The starting design is a 75-residue minibinder directed at a cadherin domain of mouse protocadherin beta-6. Its second helix lies across the target's strands and adjoining loops, with support from the first. All structures and binding effects described here are computed, and none has been measured.

Target sequence: IRYSIPEETESGYLVAHLAKDLGFRVGELATRRARIHHRGNKELLQLDVETGNLLLKEKPDREALCGATEPCVLHFQIILENPVQFFQTELQLTDINDHSPEF

Starting design: PSPAEIRAAKALKRRKKRRLARLLEEGDPANEFEIENLKDQIIILEEIIERWERELAAEEARGHHGGGSRAAAAQ

Predicted starting complex, target first:
Amino acid sequence: IRYSIPEETESGYLVAHLAKDLGFRVGELATRRARIHHRGNKELLQLDVETGNLLLKEKPDREALCGATEPCVLHFQIILENPVQFFQTELQLTDINDHSPEF
Amino acid sequence: PSPAEIRAAKALKRRKKRRLARLLEEGDPANEFEIENLKDQIIILEEIIERWERELAAEEARGHHGGGSRAAAAQ
């Protein structure tokens, strides 16, 4: 599953209803100890196991995360137990060039 | 956790280790992302299995009148 947000998106943004997208009940995430594994050192995403929502924890720094690479796609995994499962999820940061110069 | 769940997790770990070995032998740069994912998954599985084994052992000790270690391993 791949999600997409603009690179200037503020923290707290609702990225996705992850439980719905994966076909899990909300209580199932908590029971199965669902969590996110980021490959990078920076935690950009938060999984709220009570609501099943995936939230943006910090405003992304596209240049620090991807440099000049296009497309900027971040990879993370959702881990569940009982049984152990891994789900690959991607977050694409889209370039926004609508930032106007200030006078 | 049940013993069957632990066995299933170990089997999953073995499958991922075999796939990792195959991809490393191929050396195709297109597989670099999958290689790193597999490395992460194997580490995560090791941590889960270790925790589950500790939890199961503690549960068995509690169920044995609290003091009945299975020192029956004298065999």

On the binder's second helix, Gln41 hydrogen-bonds to target Gln77, while Ile44, Leu45 and Ile48 cover a hydrophobic patch formed by target Ile79, Val84 and Phe86. Salt bridges flank this patch, joining binder Asp40 to target Arg39 and binder Arg51 to target Glu81. Every mutation is made in the binder, and each candidate is built from and compared with the working design, the best so far.

## Candidate 1

Q41Y/I44V alters Gln41, which contacts target Gln77 and Phe86, and Ile44, which rests on target His37, Ile79 and Phe86. Compared with the starting design, the pair produces far looser predicted binding. Tyr41 retains only target Phe86, Val44 keeps its predecessor's partners, and binder Lys16, Leu45 and Ile48 lose hydrophobic contacts. The missing hydrogen bond and poorer packing probably both contribute.

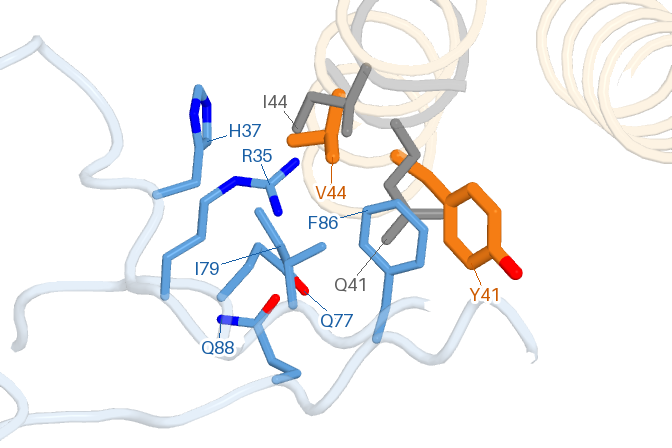
Q41Y/I44V near target His37, Gln77, Ile79 and Phe86, with old side chains in gray, new ones in orange and target residues in blue. Each close-up shows one of several predicted models, with close polar atoms joined by dashes; a bond that most other predictions lack is treated as absent in the text.

## Candidate 2

Q41M/L45Y replaces Gln41, the hydrogen-bond partner of target Gln77, and Leu45, which lies against target Val84 and Phe86. Predicted affinity is compromised. Tyr45 keeps both partners, but Met41 reaches only target Phe86, which binder Lys16 no longer touches. Methionine lacks glutamine's amide, a plausible cost, although the bulkier tyrosine may share the blame.

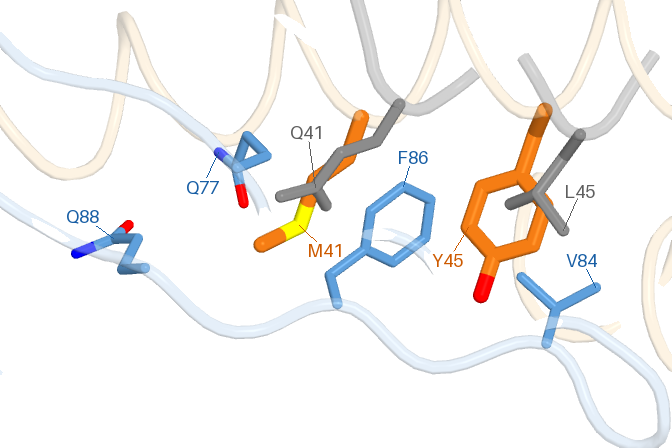
Q41M/L45Y beside target Gln77, Val84 and Phe86.

## Candidate 3

F33I/N37D changes Phe33, which leans on target His75, and Asn37, which hydrogen-bonds to target Arg39 and Gln88. If the pair is introduced, the computed verdict for binding is improvement, and this becomes the working design. Ile33 still meets target His75, while Asp37 trades the former bonds for packing and a backbone hydrogen bond with target Gln77. The helix may sit more comfortably, though neither mutation can be credited alone.

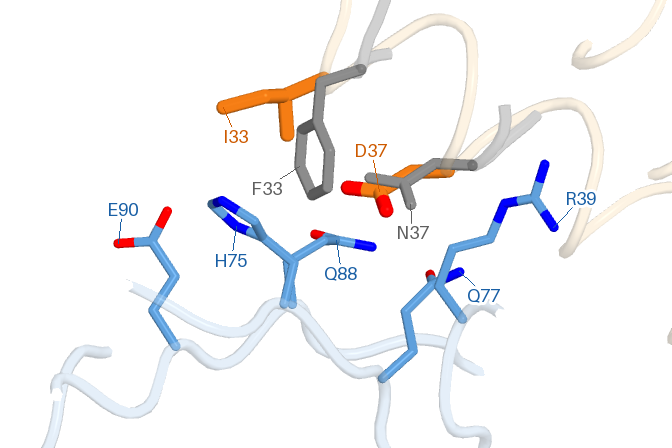
F33I/N37D with target Arg39, His75, Gln77 and Gln88.

## Candidate 4

D37N/Q41I alters two residues that hydrogen-bond with target Gln77. Bearing these substitutions, the binder is predicted to bind less strongly. Asn37 returns to target Arg39 and Gln88, Ile41 touches only target Phe86, and binder Leu12, Lys16 and Leu45 lose packing. Releasing target Gln77 at both positions is a likely cause.

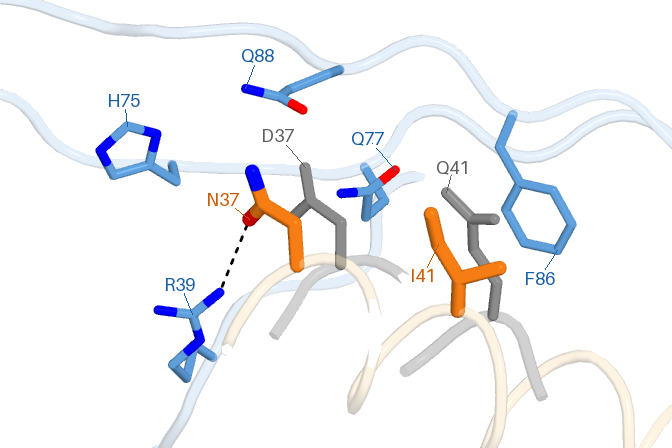
D37N/Q41I among target Arg39, Gln77, Phe86 and Gln88.

## Candidate 5

L12K/L45F replaces two leucines that touch target Val84, with Leu45 also meeting target Phe86. The pair is best read as a downgrade to predicted binding. Lys12 only grazes target Pro83 and Val84, whereas Phe45 keeps both partners. Lysine may cover the hydrophobic patch poorly, or the ring may fit less well than leucine.

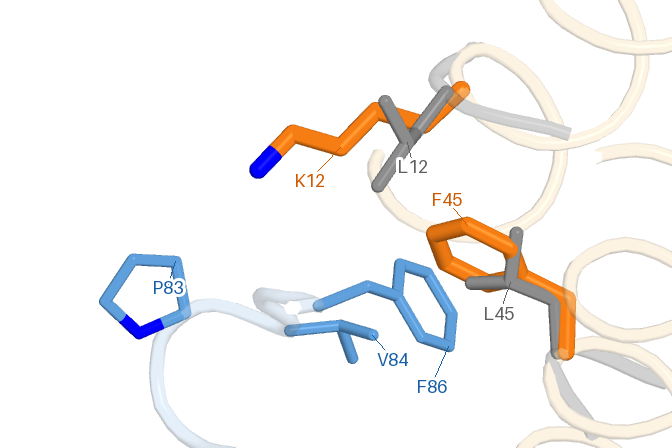
L12K/L45F near target Pro83, Val84 and Phe86.

## Candidate 6

K16Y/R51Q changes Lys16, which rests on target Phe86, and Arg51, which pairs with target Glu81 but lies near the like-charged target Arg33 and Arg35. Relative to the working design, it produces looser modelled binding. Tyr16 stays on target Phe86, Gln51 makes no lasting contact, binder Asp37 leaves target Gln77, and binder Ile48 leaves target Glu81. These wider losses may matter more than the salt bridge.

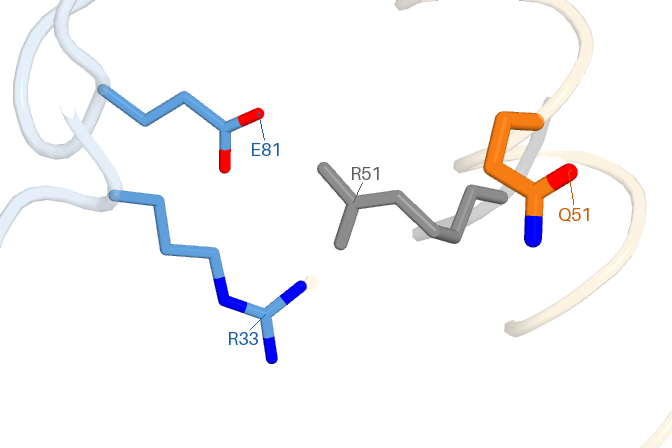
R51Q with target Arg33 and Glu81.

## Candidate 7

I33L/G66P alters Ile33, which touches target His75, and Gly66, which has no stable target contact. Predicted affinity is essentially unaltered, and neither mutation is kept. Leu33 merely brushes target Arg39, Pro66 stays off the interface, and binder Asp37 loses its backbone hydrogen bond. This end of the interface appears to tolerate small rearrangements.

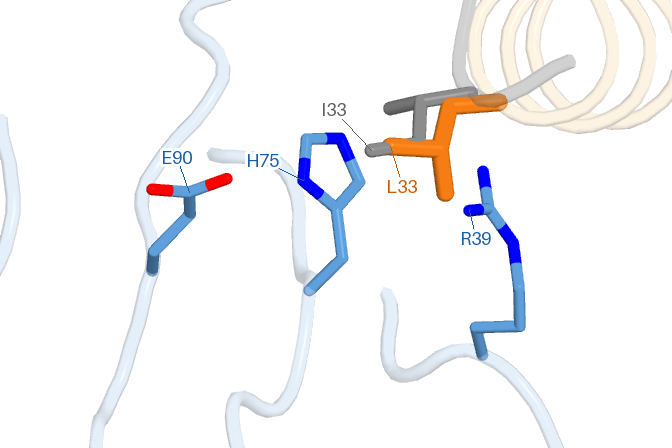
I33L near target Arg39, His75 and Glu90.

## Candidate 8

L12Y/L45W puts aromatic rings in place of the two leucines around target Val84. With both introduced, the predicted verdict for binding is severe impairment. Trp45 still touches target Val84 and Phe86, but Tyr12 disengages, and binder Lys16, Ile33 and Asp37 lose contacts. The large indole may displace the helices, and a new salt bridge from binder Glu55 to target Arg33 does not compensate.

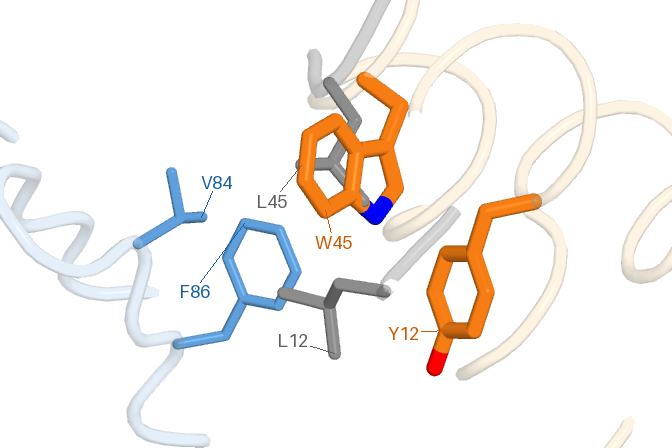
L12Y/L45W beside target Val84 and Phe86.

## Candidate 9

I33L/R51G changes Ile33, on target His75, and removes the side chain that pairs with target Glu81. So substituted, the binder is expected to bind with about the same strength, and the working design stands. Leu33 skims target His75, and Gly51 has no steady partner. The salt bridge seems dispensable, perhaps because repulsion from target Arg33 and Arg35 offsets it.

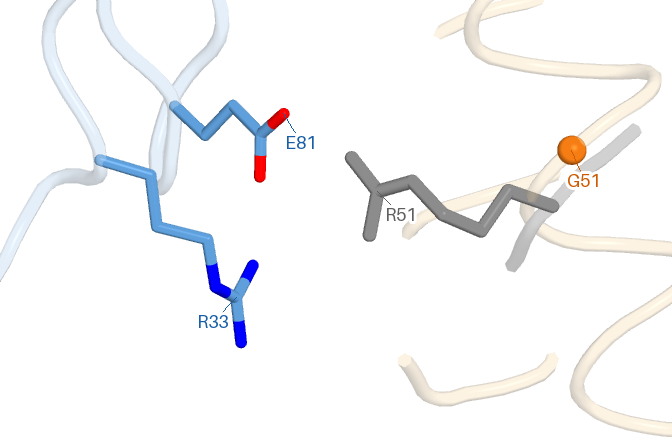
R51G with target Arg33 and Glu81.

## Candidate 10

D37N/W52Y replaces Asp37, which contacts target Gln77, and Trp52, which hydrogen-bonds to target Glu81 and packs against it and target Val84. The pair amounts to an upgrade to predicted binding and is carried forward. Asn37 keeps the contacts with target Gln77, adding a hydrogen bond to target Arg39 and packing against target Gln88. Tyr52 holds target Glu81 but releases Val84. The broader polar network may help, though the smaller ring could also be responsible.

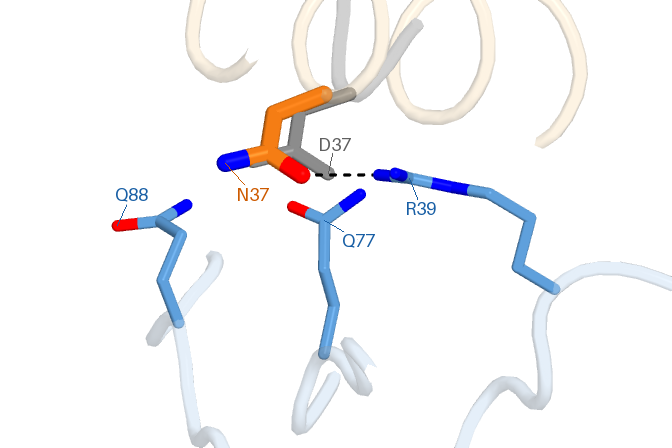
D37N among target Arg39, Gln77 and Gln88.

## Candidate 11

I33K/I48F alters Ile33, on target His75, and Ile48, on target Glu81 and Val84. Against the new working design, it produces looser predicted binding. Lys33 retains its partner but brings positive charge near target Arg39, while Phe48 additionally reaches target Arg35 and Ile79. Repulsion or crowding may outweigh the added contacts.

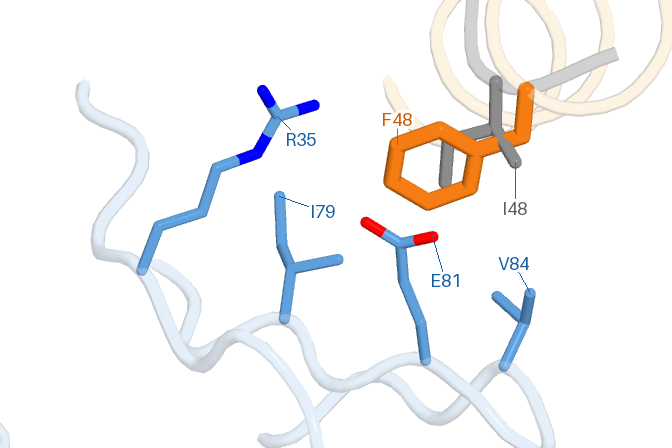
I48F with target Arg35, Ile79, Glu81 and Val84.

## Candidate 12

Q41L/I44L changes Gln41, bonded to target Gln77, and Ile44, seated on target His37, Ile79 and Phe86. Computed affinity is severely compromised. Both leucines keep the earlier packing partners, but target Gln77 loses its hydrogen bonds with binder positions 41 and 37. Covering a polar group without bonding to it is probably costly, and the altered branching at position 44 may add to this.

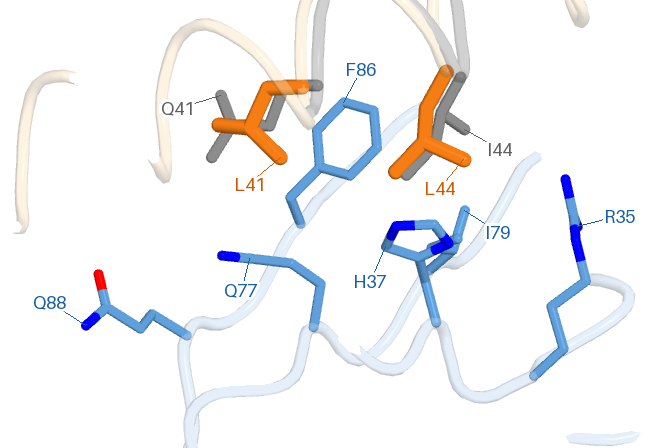
Q41L/I44L near target His37, Gln77, Ile79 and Phe86.

## Candidate 13

K16Q/I48L replaces Lys16, against target Phe86, and Ile48, against target Glu81 and Val84. If both are introduced, the modelled verdict for binding is no appreciable change, so neither is retained. Gln16 leaves the interface, Leu48 keeps both partners, and binder Asp40 gains a hydrogen bond to target His37. Position 48 apparently accepts a similar aliphatic side chain.

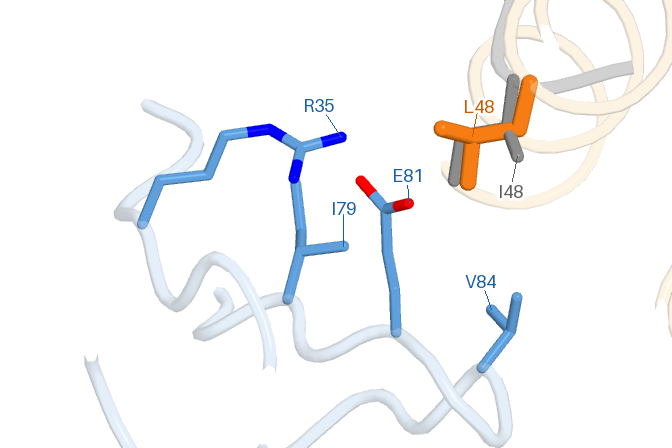
I48L beside target Arg35, Ile79, Glu81 and Val84.

## Candidate 14

A4M/I33L alters Ala4, which has no regular target partner, and Ile33, which touches target His75. Bearing this pair, the binder is predicted to bind with roughly unchanged strength, and the working design stays. Met4 remains unengaged and Leu33 preserves the packing, consistent with a conservative exchange.

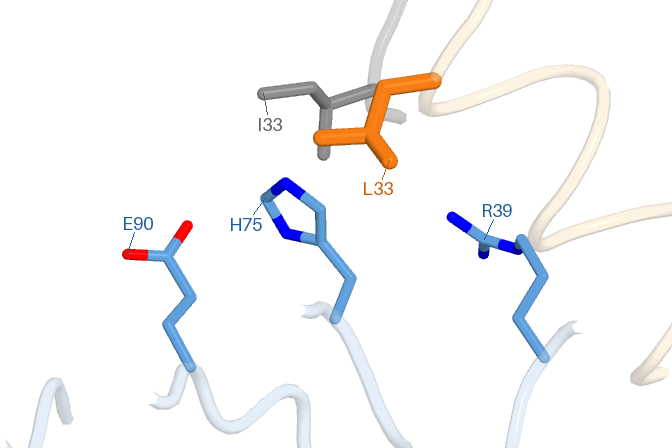
I33L with target Arg39, His75 and Glu90.

## Candidate 15

I33Y/Q41F replaces Ile33, on target His75, and Gln41, on target Gln77 and Phe86. It counts as a large downgrade to predicted binding. Tyr33 hydrogen-bonds to target His75, Gln88 and Glu90, but Phe41 offers only packing, and binder Asn37 loses hold of target Gln77. New bonds at the edge seemingly cannot replace those at the center.

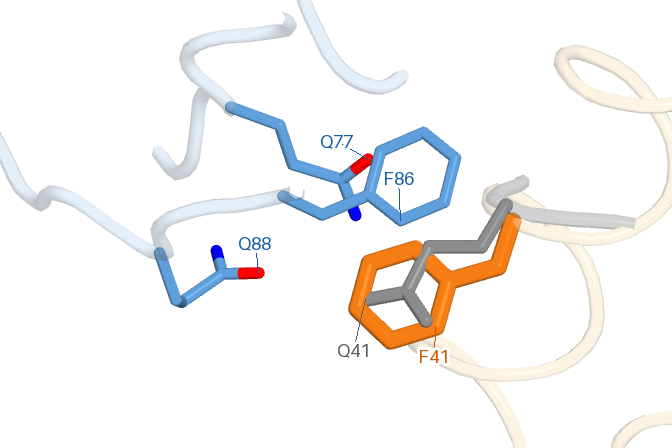
Q41F near target Gln77, Phe86 and Gln88.

## Candidate 16

E36Y/L45Y changes Glu36, which lightly contacts target Arg39, and Leu45, on target Val84 and Phe86. Compared with the working design, it produces much looser computed binding. Tyr36 lies against target Arg39 and Tyr45 keeps both partners, but binder Leu12 loses target Val84. Crowding at position 45 would fit the other aromatic replacements there, although Tyr36 may contribute.

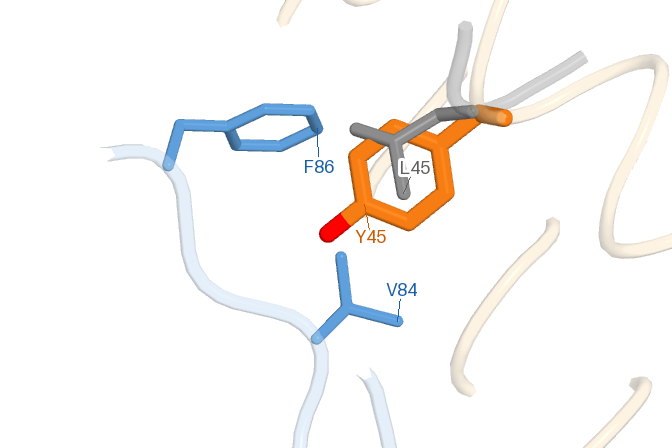
L45Y beside target Val84 and Phe86.

## Candidate 17

P1S/K16V replaces Pro1, which makes no persistent target contact, and Lys16, which rests on target Phe86. Predicted affinity is improved, and both mutations are kept. Neither new residue engages the target. Binder Asp40 gains a hydrogen bond to target His37, while binder Gln41 loses packing against target Gln77 but keeps its hydrogen bond. The Asp40 bond also appears in candidate 13 without a net benefit, so the contacts do not explain this result.

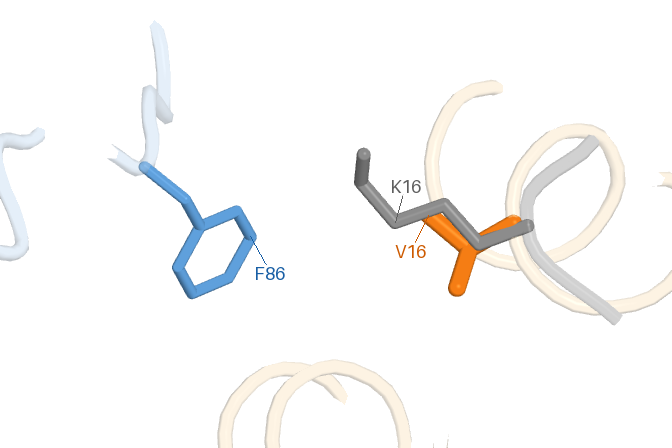
K16V with target Phe86.

## Final design

Candidate 17 is the best design overall and is predicted to bind far better than the start. It carries P1S/K16V/F33I/W52Y, position 37 having returned to asparagine.

Final sequence: SSPAEIRAAKALKRRVKRRLARLLEEGDPANEIEIENLKDQIIILEEIIERYERELAAEEARGHHGGGSRAAAAQ

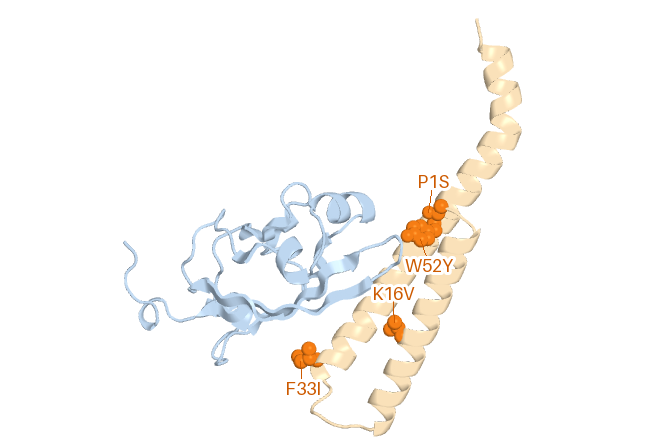
The final complex, with the target in pale blue, the binder in pale orange and side chains that differ from the start as orange spheres.

The predictions favor a helix that combines a central hydrogen bond with compact aliphatic packing. Glutamine is preferred at binder position 41, facing target Gln77: every candidate with a hydrophobic or aromatic replacement fares worse, although each also carries a second mutation. Binder Ile44, Leu45 and Ile48, supported by Leu12, suit the patch of target Ile79, Val84 and Phe86. Leucine appears acceptable at position 48, whereas aromatic rings at 45 or 48 and replacements at 12 or 44 occur only in candidates with weaker predicted binding.

Around this core, the favored design places acidic Glu36 and Asp40 against target Arg39, Asn37 against target Gln77, and Tyr52 within hydrogen-bonding reach of target Glu81. Binder position 33 accepts isoleucine or leucine near target His75, while positive charge there is probably best avoided. The contacts of binder Lys16 and Arg51 appear expendable. Overall, the predictions favor preserving the bond to target Gln77 and the fit over the hydrophobic patch above adding contacts through larger side chains.